Researcher: The target is an Hpt domain protein from Pirellulaceae: MNETQKARFSEALSRLAGDEEMLLILADIAIEDLPPMVVHLSEQLADDELTSAAATAHAMKGLLSSFETGTPTSELQALINAARSGNTSEAQALYTKTKPAIEQLLAEIETLVQNNQPS

The starting design is a 73-residue minibinder: SDEELKIAKGIVEELEEMFKNAKDDDLNELYLLVRAAVKRLEKRDPGKFAELIKRLEELIKQIKERIAEAAKQ

Folding the sequences together gives this model.
């Protein structure tokens, strides 16, 4: 990992005791798993499937917590709570607000994998 | 080497202990950690670590079952 990437993910690396290989393996899992979750959450909220939406948002939060425990990951908890409370409109509004930042974090994770692949 | 296998066994035992102590809110993150451990062992030497990989795959199954059960509540 270059110095900019180490600075960006310094907390994540600290939680892994400096294990860059493990962080890169977690990144490979994230770039495979997260895009379908982003789509499923949109569909579940649109279909008023709040139990499934809460489970998907919780899985996304767990995955992203390996890389970032603050924003946008922390904002998924409010979405989970709204879905569990039966408030579709609030959950939809929270996801619309948070989704661009989730996609930005995914792009940073994708760059992490691309820049550290064997050539 | 036998040392590498001993270290890997220690890591697997730690992950199994984390599952015993995990709260429902911790399960999704633990699920990812165990999956990452499998990928690491497969990348290094799938034959040498075959039994440890099998233990981790069983742990993954148990974590997934518990995540699914928690989602029904």
């Amino acid at each position: 990992m270059n110095e900019t990437q180490k600075a960006r993910f310094s907390e994540a690396l600290s939680r892994l005791a400096g294990d860059e290989e493990m962080l890169l393996i977690l990144a490979d899992i994230a770039i495979e798993d997260l895009p379908p979750m982003v789509v499923h959450l949109s569909e579940q909220l649109a279909d008023d499937e709040l139990t499934s939406a809460a489970a998907t948002a919780h899985a996304m939060k767990g995955l992203l917590s390996s890389f970032e425990t603050g924003t946008p990951t922390s904002e998924l908890q409010a979405l989970i709570n709204a879905a569990r409370s039966g408030n579709t409109s609030e959950a939809q509004a929270l996801y619309t607000k948070t989704k661009p930042a989730i996609e930005q974090l995914l792009a940073e994770i994708e760059t992490l994998v691309q820049n550290n692949q064997p050539s | 080497s036998d040392e590498e296998l001993k270290i890997a066994k220690g890591i697997v035992e730690e992950l199994e202990e984390m599952f015993k102590n995990a709260k429902d809110d911790d399960l999704n993150e633990l699920y990812l950690l165990v999956r990452a451990a499998v990928k690491r062992l497969e990348k290094r030497d799938p034959g040498k670590f075959a039994e440890l990989i099998k233990r981790l795959e069983e742990l993954i199954k148990q974590i997934k079952e518990r995540i699914a059960e928690a989602a029904k509540q």

How does it sit?

Modeller: The structures and binding changes here are all computed predictions, not laboratory measurements. The binder docks through helix 2. Its Leu32, Leu33, Ala36 and Lys39 cover the target's hydrophobic Ile25, Leu26, Ile29 and Leu63, while its Asp25 and Asn28 rest on target His58 and Ala59. Salt bridges join binder Arg35 to target Asp33, Arg40 to target Asp19 and Glu21, and Arg44 to target Glu21.

Researcher: If we make N28S/E29A/A36V/R40V, do we lose affinity?

Modeller: Yes, predicted affinity falls. Binder Val40 cannot replace arginine's salt bridges to target Asp19 and Glu21, Ser28 loses target Ala59, and Val36 shifts toward target Met22 and Ile25. The lost charge pairs are a plausible cause, though four mutations share the result.

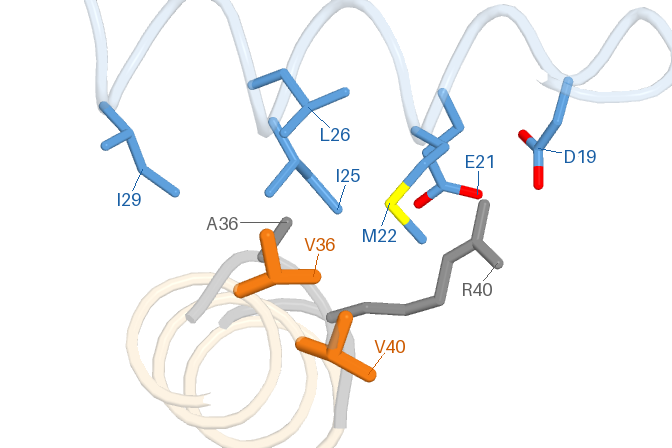
A36V and R40V near target Asp19, Glu21 and Ile25, with old side chains gray, new ones orange and target residues blue. Only one of the repeated predictions is pictured each time, with dashes for its possible hydrogen bonds; the text goes by what most predictions agree on, which may be fewer bonds.

Researcher: Would the E29D mutant lose grip on the target?

Modeller: Yes, its modelled grip loosens. Binder Glu29 grazes target Gly62, Ser65 and Ser66, whereas the shorter aspartate makes no lasting contact. Binder Ala36 also stops packing against target Leu26.

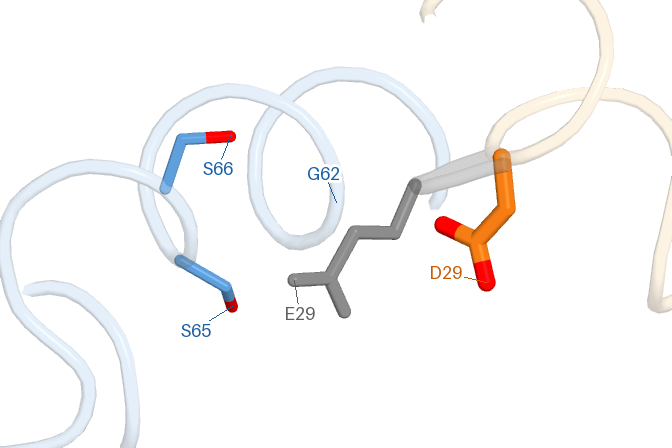
E29D beside target Gly62, Ser65 and Ser66.

Researcher: With L33P/A36L, is binding tightened or loosened?

Modeller: Greatly loosened, by the look of the prediction. Binder Leu36 reaches more of the hydrophobic patch, but Pro33 loses target Leu26, and both salt bridges to target Glu21 disappear. Proline may distort helix 2, and the larger residue at 36 may crowd the interface.

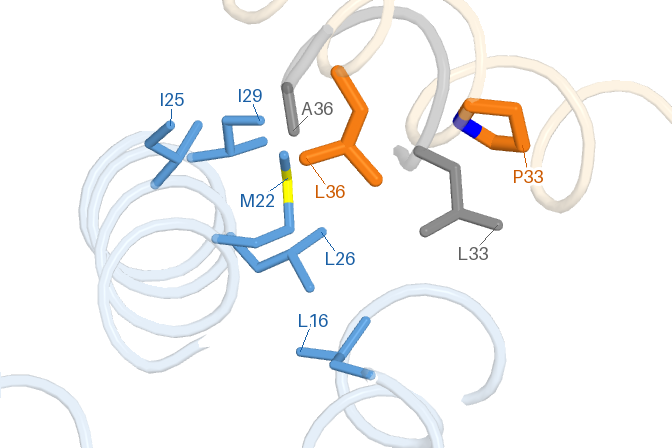
A36L and L33P near target Met22, Ile25 and Leu26.

Researcher: Does binding get worse or better with K6E/A36V/R40A/R44Y?

Modeller: Worse, the model suggests. Binder Ala40 and Tyr44 give up the arginines' bridges to target Asp19 and Glu21. A new bridge from binder Lys43 to that glutamate and broader packing by Val36 apparently cannot compensate. Position 6, in helix 1, stays off the interface.

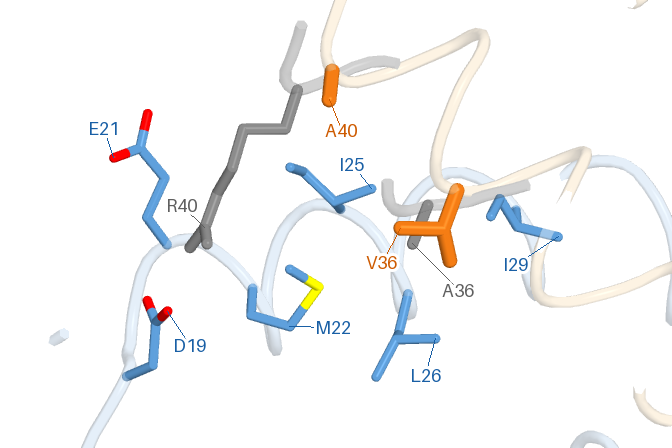
A36V and R40A near target Asp19, Glu21 and Leu26.

Researcher: Is A37L/A71L expected to enhance or reduce affinity?

Modeller: It is expected to reduce it. Binder Leu71, in helix 3, settles against target Ala55, but Leu37 loses alanine's light touch on target Met22, and binder Arg44 loses its salt bridge. Either mutation could be responsible.

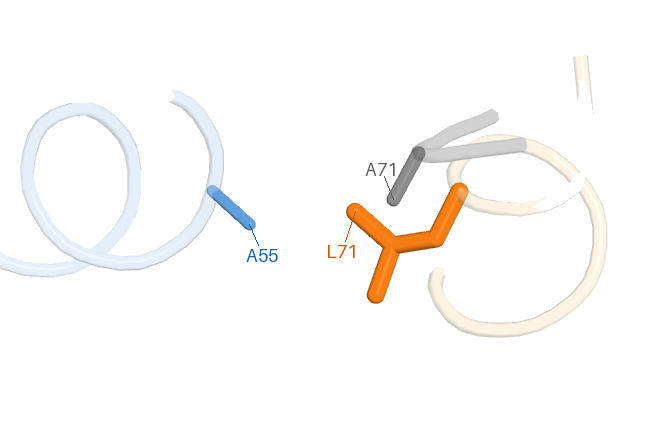
A71L beside target Ala55.

Researcher: If we make L33F/R40G/K43R/A71H, do we lose affinity?

Modeller: Yes, computed affinity drops. Binder Phe33 keeps target Leu26, Arg43 pairs with target Asp28, and His71 meets target Ala55. Gly40, however, has no side chain for bridging or packing, which may outweigh those gains.

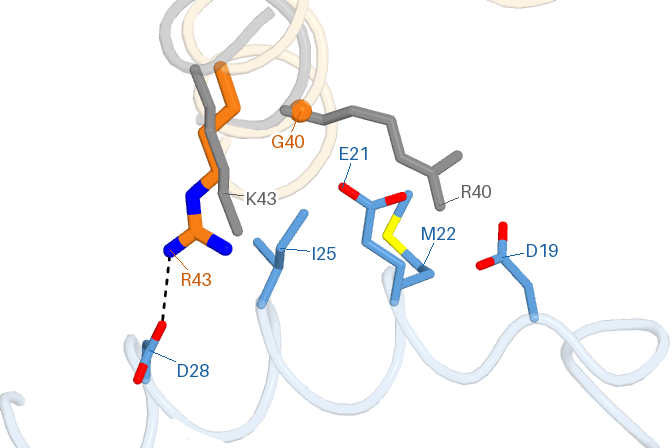
R40G and K43R near target Asp19, Glu21 and Asp28.

Researcher: Would the L32K/R35L/A36L/R44H mutant lose its grip?

Modeller: Yes, its predicted grip loosens sharply. The model cannot place it reliably, so its contacts are unknown. Putting a charge where binder Leu32 meets target Leu63, while removing two bridging arginines, is probably costly.

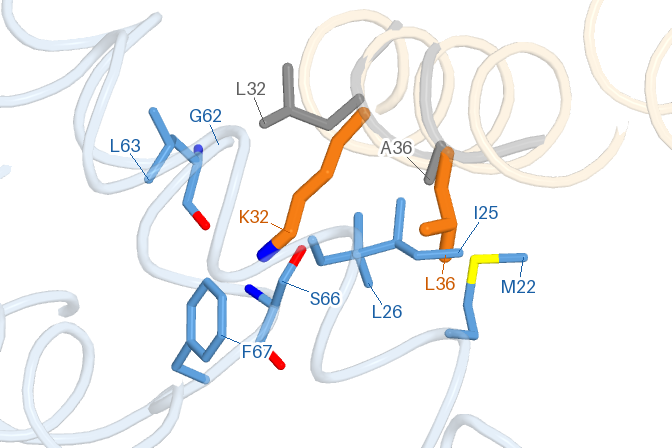
L32K and A36L, laid onto the earlier design's pose, near target Leu26 and Leu63.

Researcher: With R40A alone, is binding tightened or loosened?

Modeller: Loosened, in the prediction. Binder Ala40 only brushes target Met22 and Ile25, where arginine lies across both and bridges to target Asp19 and Glu21. This isolates position 40 and suggests it needs a long, positive side chain.

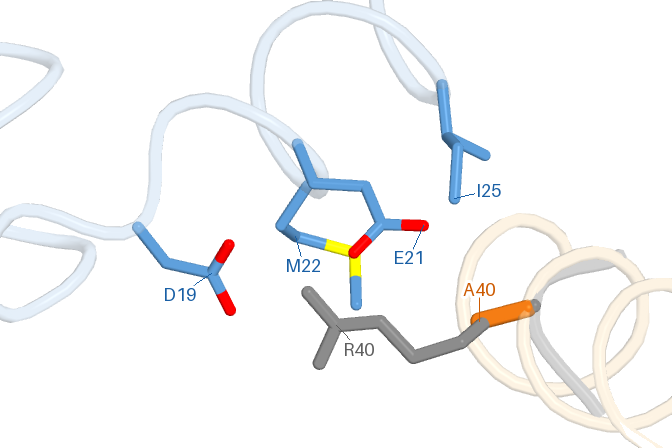
R40A near target Asp19, Glu21, Met22 and Ile25.

Researcher: Does binding get worse or better with A37V?

Modeller: Better, according to the model, so this becomes the working design. Alanine and valine at this helix 2 position both just skim target Met22, so the contacts do not explain the gain.

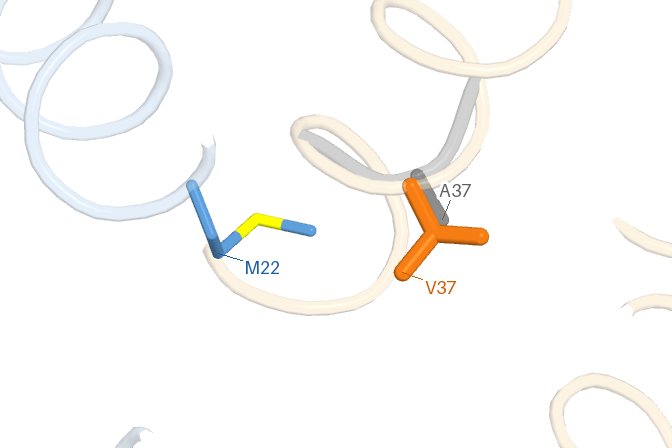
A37V beside target Met22.

Researcher: Is adding L32F/A36G expected to enhance or reduce affinity?

Modeller: It is expected to enhance it, and both mutations join the working design. Binder Phe32 keeps target Ile29 and Leu63 and trades target Leu26 for Asp33. Gly36 lightly touches the hydrophobic patch, perhaps letting the helix settle closer. Binder Asn28 also gains a hydrogen bond to target His58.

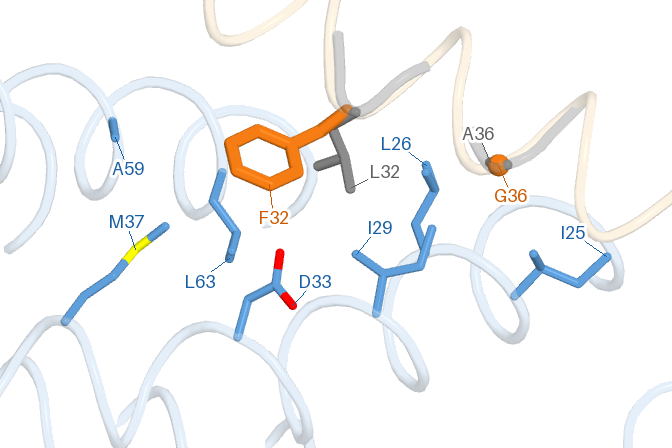
L32F and A36G near target Leu26, Ile29, Asp33 and Leu63.

Researcher: If we make I7E/E29S/E51D/E65K, do we lose affinity?

Modeller: No, predicted affinity is about the same, and the working design stands. Binder Ser29 keeps target Gly62 but gives up target Ser65. The other three positions, in helices 1 and 3, have no stable target contact before or after.

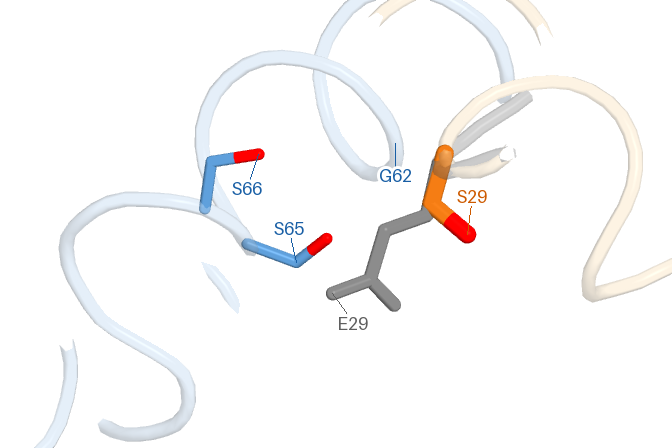
E29S beside target Gly62, Ser65 and Ser66.

Researcher: Would the D25L mutant lose grip?

Modeller: Yes, its computed grip weakens. Binder Asp25 has a backbone hydrogen bond with target His58, whereas Leu25 merely grazes target His58 and Gln77. This polar edge seems a poor home for leucine.

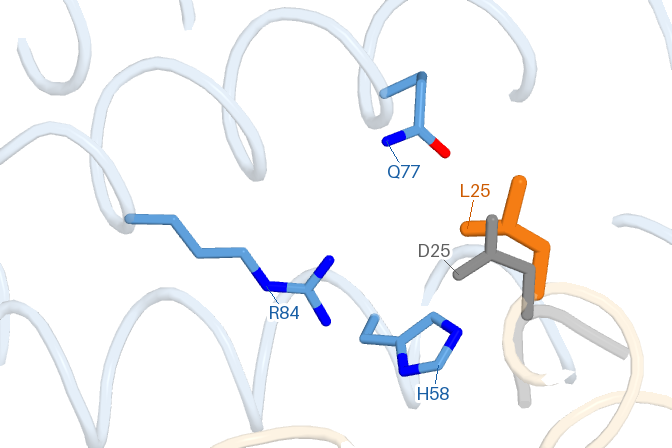
D25L near target His58, Gln77 and Arg84.

Researcher: With D24W, is binding tightened or loosened?

Modeller: Loosened, as modelled. Binder Asp24 hardly reaches target His58, while Trp24 gains a backbone hydrogen bond there and lies against target His58 and Arg84. The added contacts leave the loss unexplained.

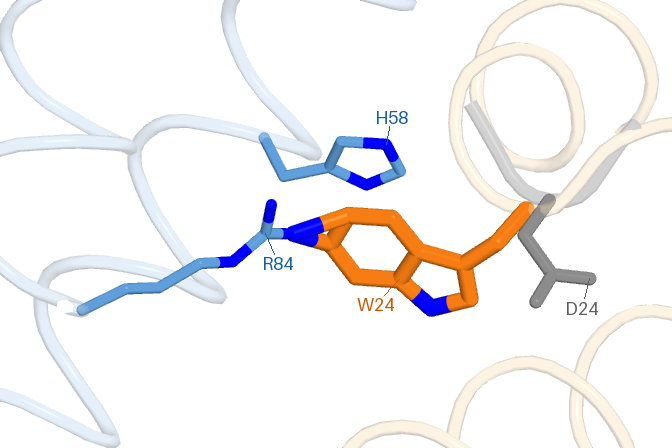
D24W beside target His58 and Arg84.

Researcher: Does binding get worse or better with K9E?

Modeller: Most likely neither, the prediction says, and it is not kept. Binder position 9, in helix 1, makes no lasting target contact with either charge.

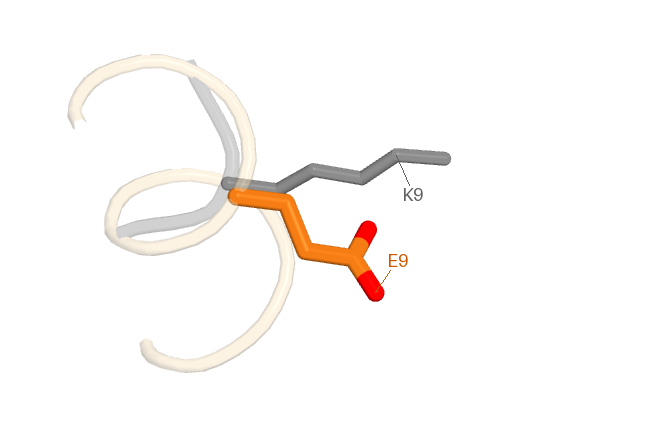
K9E, with no target residue near enough to draw.

Researcher: Is E29A/R40K/L56G/I63L expected to enhance or reduce affinity?

Modeller: It is expected to enhance it, and all four enter the working design. Binder Lys40 keeps the bridge to target Asp19 and lies along target Glu21, Met22 and Ile25, though it no longer bridges to the glutamate. Binder Ala29 retains target Gly62 and loses Ser65. Positions 56 and 63, in helix 3, stay off the interface. No single mutation can take the credit.

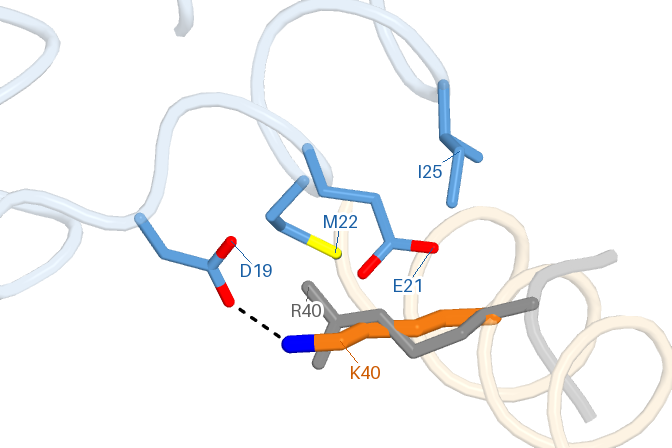
R40K near target Asp19, Glu21, Met22 and Ile25.

Researcher: If we make the reversion F32L, do we lose affinity?

Modeller: No, predicted affinity holds, and the working design retains Phe32. Binder Leu32 still covers target Ile29 and Leu63, exchanging target Asp33 for Leu26. Either side chain seems to serve, hinting that A36G drives the earlier paired gain, although the background now differs.

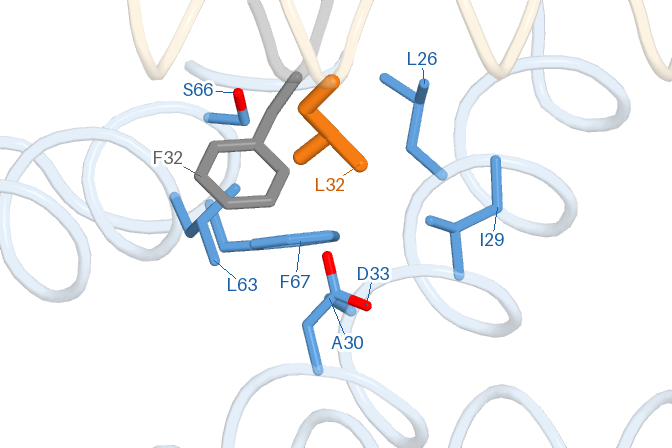
F32L near target Leu26, Ile29, Asp33 and Leu63.

Researcher: Which design comes out best overall?

Modeller: The one carrying E29A/L32F/A36G/A37V/R40K/L56G/I63L: SDEELKIAKGIVEELEEMFKNAKDDDLNALYFLVRGVVKKLEKRDPGKFAELIKRGEELIKQLKERIAEAAKQ

It is predicted to bind far better than the start, with a confidently modelled interface.

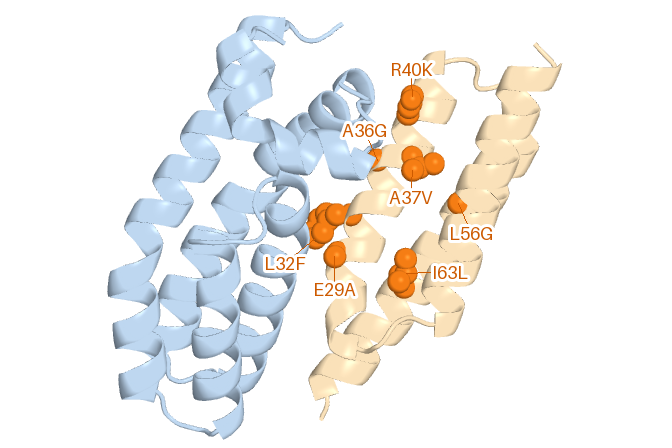
The final complex, with the target pale blue, the binder pale orange and side chains that differ from the start as orange spheres.

Researcher: What does this target want from a binder?

Modeller: The predictions favor a helix with a hydrophobic middle and polar ends. In the middle, they favor phenylalanine or leucine at binder position 32 against target Ile29 and Leu63, valine at 37 against target Met22, and probably a very small residue at 36. Binder Arg35 pairs with target Asp33, and Lys39 lies over target Ile25 and Ile29, though neither is varied alone.

At one end, they favor a long positive side chain at binder position 40, crossing target Met22 and Ile25 to reach target Asp19, with binder Arg44 pairing with target Glu21. At the other, binder Asp25 and Asn28 hydrogen-bond with target His58, Asp25 also bridges to target Arg84, and a small Ala29 fits against target Gly62.

The predictions disfavor short uncharged residues at binder position 40, aspartate at 29, leucine at 25 and tryptophan at 24. Proline at 33, lysine at 32 and bulk at 36 also look risky, though they appear only alongside other mutations.